The binder covers a patch of beta strands and neighbouring loops on a eukaryotic non-specific serine/threonine protein kinase, including a stretch near the start of the target chain. The surface mixes nonpolar side chains with charged groups and accessible backbone.

Target sequence: MSRPAAATHFHKSKTLDNKYILGDEIGKGAYGRVYKGLDLDNGGVVAIKQVSLENIPQEDLNIIMQEIDLLKNLNHKNIVKYLGSLKTKTHLHIILEYVENGSLANIIKPTKFGPFPETLVAFYITQVLEGLVYLHEQGVIHRDIKGANILMTKEGRVKLADFGVATKLNEADLNTHSVVGTPYWMAPEAYD

The starting design is a helical minibinder of 63 residues: SKELYQRVIDRAEKLLERVPDDPELRAYIKEIIEELKEAKEKGIPPEDAKDAIFEVYDLEEKL

All structures and outcomes here are computed, with no binding measurement behind them. Each variant is made from, and compared with, the working design, meaning the best one so far.

## Variant 1: I44Y

Binder I44, in the loop before helix 3, rests against target F10. What does an aromatic side chain, I44Y, do here?

Prediction: The variant is a far poorer predicted binder, and I44 stays. No reliable bound arrangement emerges, perhaps because tyrosine cannot fit a space that suits isoleucine.

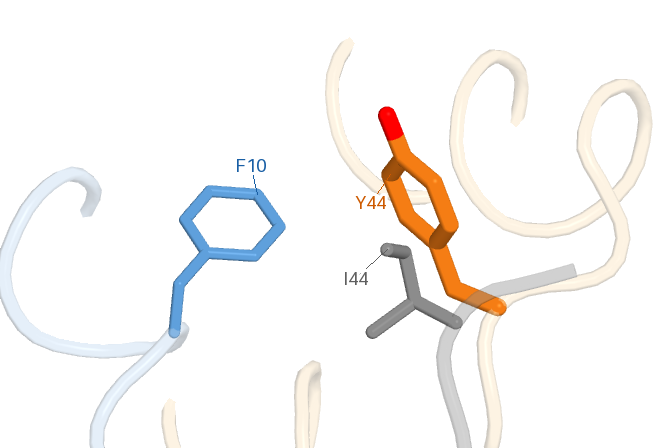
I44Y beside target F10, with the old side chain in gray, the new one in orange and the target in blue. Only one of the repeated predictions is pictured each time, with dashes for its possible hydrogen bonds; the text follows the consensus of the predictions, so the two can differ.

## Variant 2: E55M

Binder E55, on helix 3, only grazes target M1. How does the nonpolar replacement E55M fare?

Prediction: Predicted affinity is lower, so E55 remains. Methionine finds no lasting partner on the target, and the mutation may simply leave a greasy group in water, where glutamate is more comfortable.

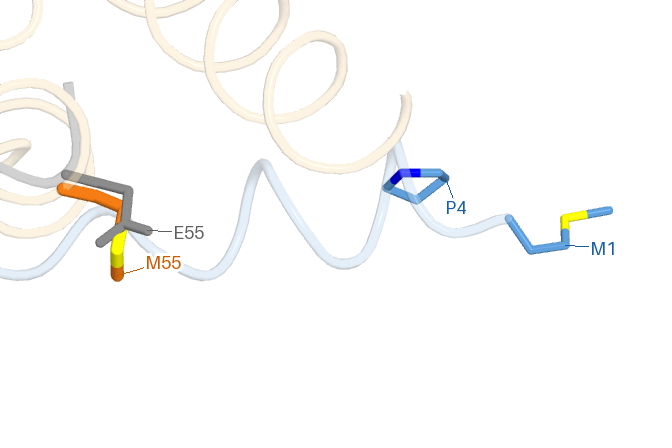
E55M with target M1 and P4.

## Variant 3: Y57L

On helix 3, binder Y57 lies against target L38 and V45 and hydrogen-bonds to the backbone of target G43. What follows when Y57L removes its ring and hydroxyl?

Prediction: The variant is predicted to bind better and becomes the working design. Leucine retains only the contact with target V45, but elsewhere binder R11 takes up the bond to target G43, binder L4 meets target L40, and binder I53 meets target L38. Binder E38 eases away from target F10. A smaller nonpolar residue probably lets its neighbours settle closer.

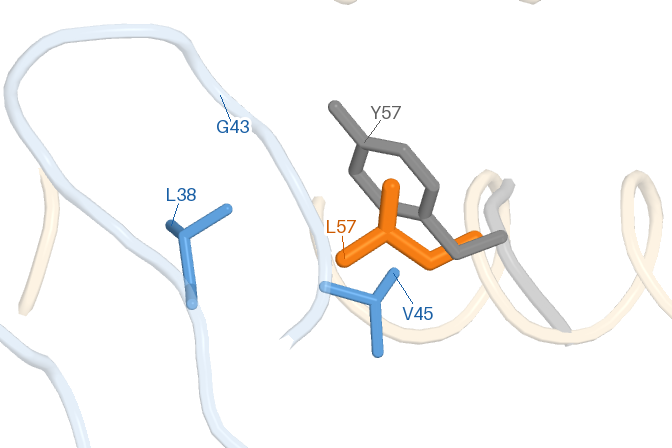
Y57L with target L38, G43 and V45.

## Variant 4: I44V and E61Q

Binder I44 touches target F10. Binder E61, near the end of helix 3, forms a salt bridge with target K36, hydrogen-bonds to target Y98, leans on target Y98 and E100, and bonds through its backbone to target K154. What do I44V and E61Q do together?

Prediction: The pair is predicted to weaken binding greatly, and neither is kept. The binder has no dependable placement. A gap beside target F10 or the lost salt bridge could be responsible, but the effects cannot be separated.

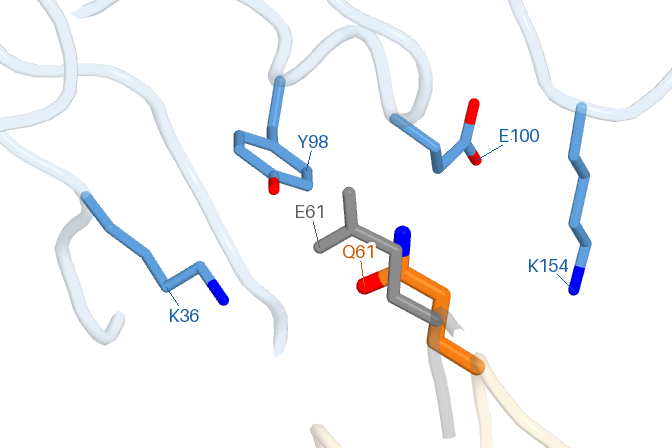
E61Q with target K36, Y98, E100 and K154.

## Variant 5: E38Q

Binder E38, on helix 2, now only brushes target F10. Does removing its charge with E38Q matter?

Prediction: The variant is expected to be a much weaker binder and is dropped. Glutamine makes no consistent target contact, and binder D58 comes near the similarly charged target D24. These small changes do not explain so large a loss.

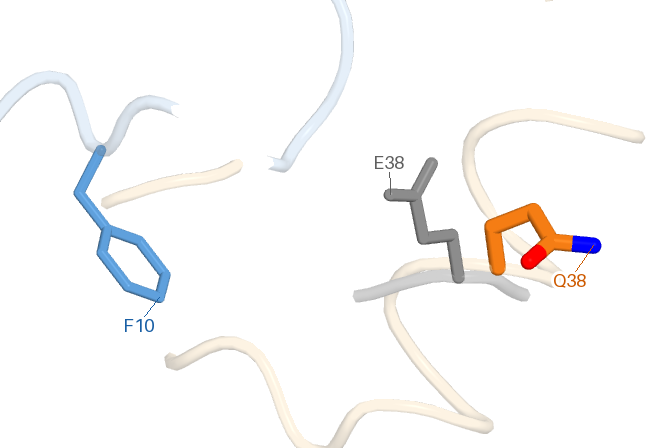
E38Q with target F10.

## Variant 6: E61D

Binder E61 pairs with target K36 and also reaches target Y98, E100 and K154. What happens when E61D shortens the side chain but preserves its charge?

Prediction: Predicted affinity is higher, and E61D is carried forward. Aspartate keeps the salt bridge to target K36 and the hydrogen bond and packing with target Y98, while releasing target E100 and K154. The backbone of binder L57 now bonds to target K36, and binder L4 replaces binder I53 against target L38. Binder Y28 leaves target P4, and binder D58 approaches the like charge of target D24. The shorter acid may draw helix 3 closer to the strands.

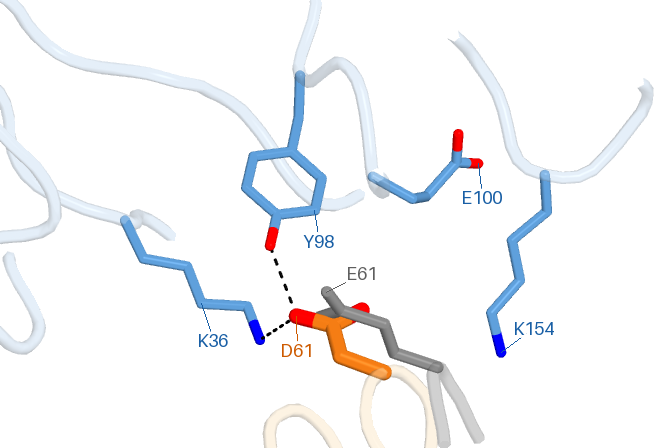
E61D with target K36, Y98, E100 and K154.

## Variant 7: R7Q and E47Q

Binder R7, on helix 1, touches target N42 and hydrogen-bonds to its backbone. Binder E47, early in helix 3, nestles among target S13, K14, T15 and I21. What comes of neutralizing both with R7Q and E47Q?

Prediction: This is a better predicted binder, and both mutations enter the working design. Binder Q7 keeps the hydrogen bond without the packing, binder Q47 keeps the same neighbours, and binder L57 gains contact with target L38. This variant alone cannot show which mutation helps.

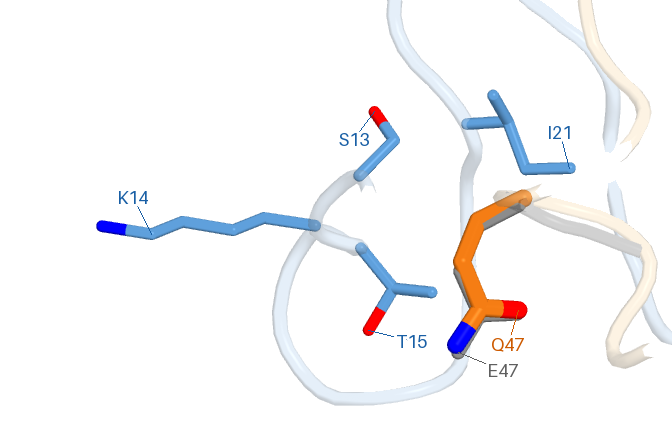
E47Q with target S13, K14, T15 and I21.

## Variant 8: L57D

Binder L57 sits against target L38 and V45, with its backbone bonded to target K36. How does L57D, an acid of similar size, compare?

Prediction: It is predicted to bind far worse, with no convincing bound position, so L57 stays. Burying a charge against nonpolar side chains is probably costly. Taken with tyrosine's result, this suggests a preference for a compact hydrophobic residue.

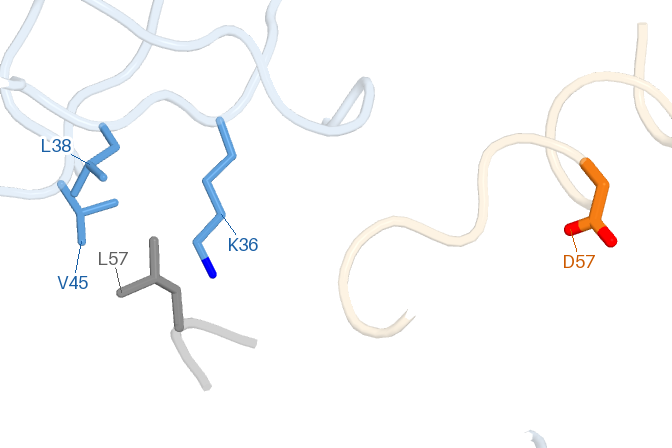
L57D, laid onto the earlier design's pose, with target K36, L38 and V45.

## Variant 9: D51N

Binder D51, on helix 3, makes only glancing contact with target H11. What is the effect of turning acid into amide with D51N?

Prediction: Predicted affinity is essentially unchanged, and the working design keeps D51. Asparagine touches target H11 just as lightly, suggesting that this charge contributes little.

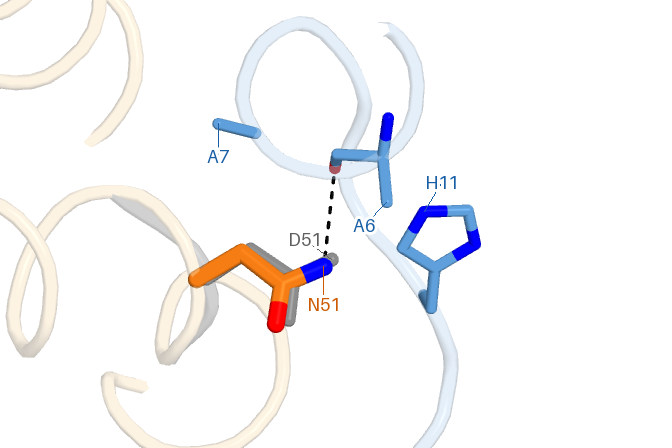
D51N with target A6, A7 and H11.

## Variant 10: E38F and D48T

In the working design, binder E38 again lies against target F10. Binder D48, on helix 3, contacts target H11 and K12, makes a backbone-to-backbone hydrogen bond with that histidine, and bonds to the backbone of target S13. How do E38F and D48T fare together?

Prediction: The result is a much poorer predicted binder, and both are discarded. Phenylalanine finds no stable contact, and threonine merely skims target F10 and H11. Binder Q47 loses target S13 and K14, and binder Q7 loses its bond to target N42. Losing the aspartate's hold on the loop is a plausible cause, though E38F may share the blame.

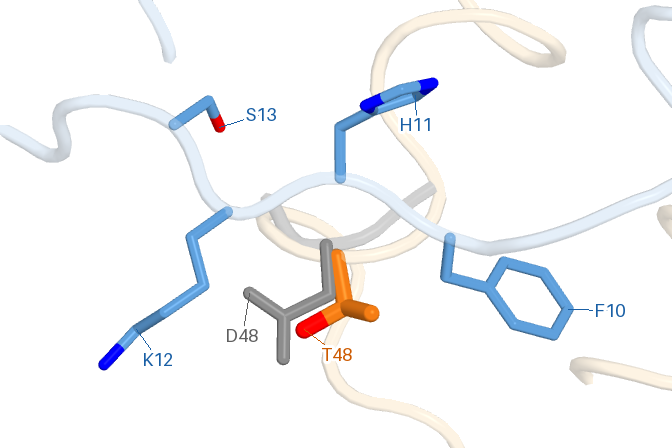
D48T with target F10, H11, K12 and S13.

## Variant 11: I44W

Binder I44 still adjoins target F10. What does the broad ring system of I44W do in this loop?

Prediction: The mutation is predicted to weaken binding sharply and is not kept. No trustworthy complex is modelled. As with tyrosine, the site seems to need isoleucine's shape, a reading consistent with the valine variant, although that carries a second mutation.

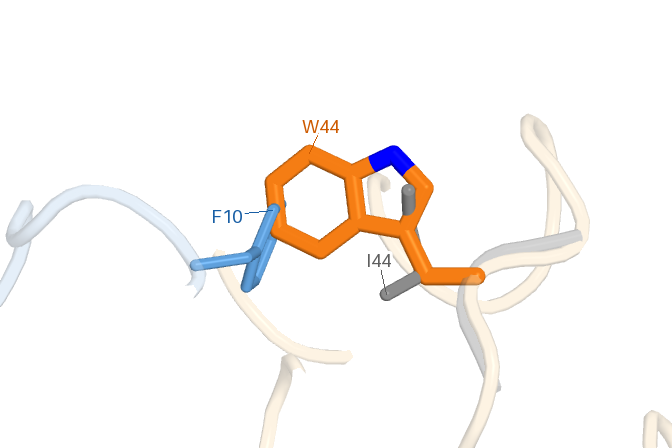
I44W, laid onto the earlier design's pose, with target F10.

## Variant 12: Q47F

Binder Q47 spans target S13, K14 and T15 in a loop and target I21 on a strand. How does Q47F suit this mixed surface?

Prediction: Predicted affinity is far lower, so Q47 stays. Phenylalanine holds only target I21. Binder F54 gains target L22, but binder E35 and E38 leave target F10, and binder Q7 loses its bond to target N42. The ring probably matches the polar loop poorly.

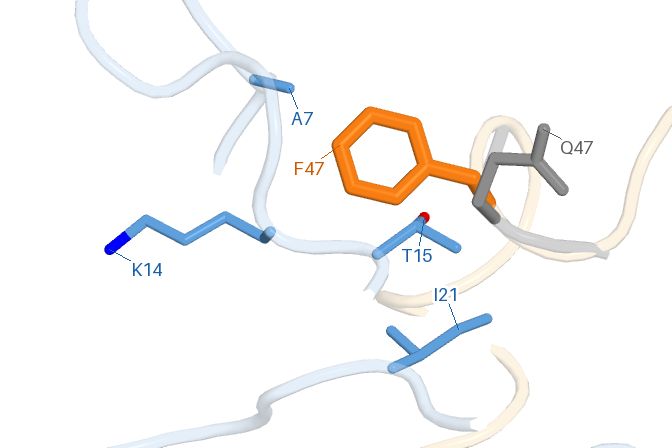
Q47F, with the old binder laid onto the new pose, beside target A7, K14, T15 and I21.

## Variant 13: Q47H

Binder Q47 lies along target S13, K14, T15 and I21 with a flexible side chain. What about a smaller, polar ring, Q47H?

Prediction: The variant is expected to be a weaker binder and is set aside. The binder shifts, with histidine touching target D17 and I21 and bonding to the backbone of the former. The gains and losses elsewhere match those of Q47F, suggesting that even a polar ring fits the loop less well than a flexible chain.

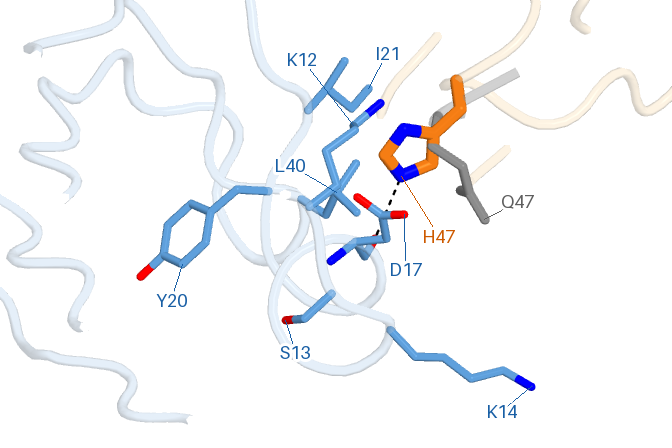
Q47H with target K12, S13, K14, D17, Y20, I21 and L40.

## Variant 14: Q47E

Binder Q47 has target K14 among its partners, alongside target S13, T15 and I21. What does restoring the original charge with Q47E do?

Prediction: It is predicted to bind about equally well, and Q47 is retained. Glutamate touches the same residues, so shape appears to matter more than charge. Because R7Q is still present, it probably accounts for the gain in variant 7.

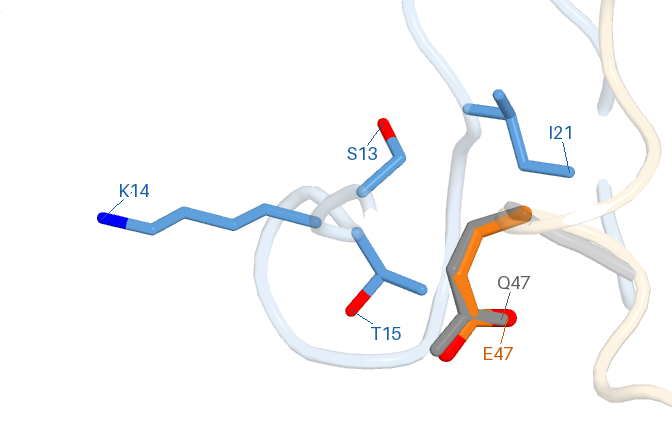
Q47E with target S13, K14, T15 and I21.

## Variant 15: A49L and F54L

On helix 3, binder A49 abuts target F10, while binder F54 spreads over target I21, G23, K36, G37 and L38. What happens when A49L enlarges one and F54L trims the other?

Prediction: The variant is predicted to bind much worse, and neither mutation is adopted. Its position on the target is uncertain. Crowding at target F10 and poorer coverage of the strands are both possible causes, and neither is tested alone.

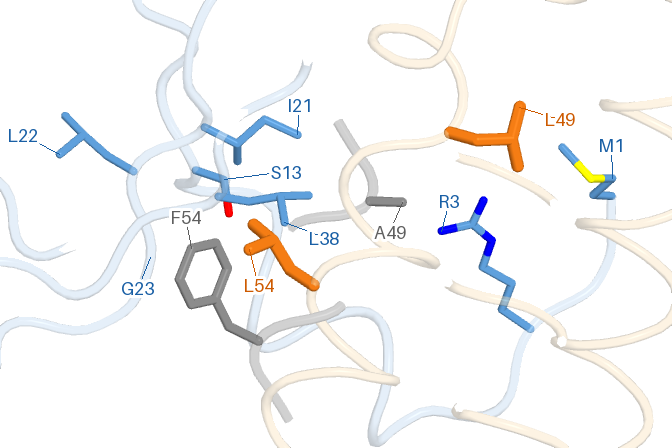
F54L and A49L with target M1, R3, S13, I21, L22, G23 and L38.

## What this target wants

The best design overall carries R7Q, E47Q, Y57L and E61D. It is a far better predicted binder than the start, with a confidently modelled interface.

Final sequence: SKELYQQVIDRAEKLLERVPDDPELRAYIKEIIEELKEAKEKGIPPQDAKDAIFEVLDLEDKL

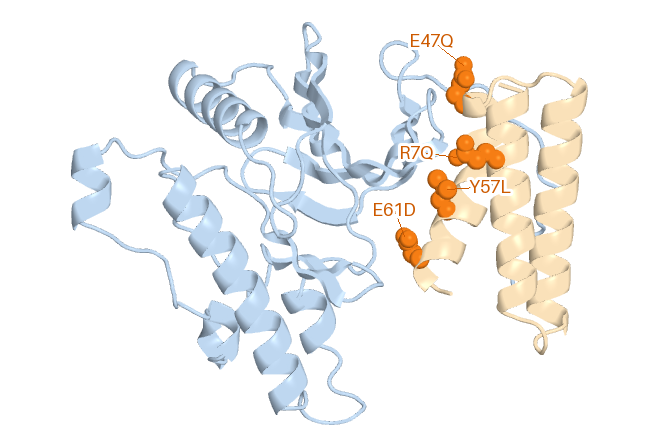
The final complex, with the target in pale blue, the binder in pale orange and the side chains that differ from the start as orange spheres.

The predictions favor an interface carried mainly by binder helix 3. Binder position 57 suits a compact hydrophobic side chain against target L38 and V45, position 61 a short acid facing target K36 and Y98, and position 47 a flexible glutamine or glutamate along the target loop. On helix 1, glutamine appears preferable to arginine at position 7.

They also favor keeping binder I44 and E38 beside target F10. Binder A49 at the same ring, D48 along the target backbone and F54 across the strands look worth preserving, though each is changed only in a pair. The binder changes they disfavor are large aromatics at 44, rings at 47, an acid at 57, glutamine at 38 and methionine at the peripheral position 55.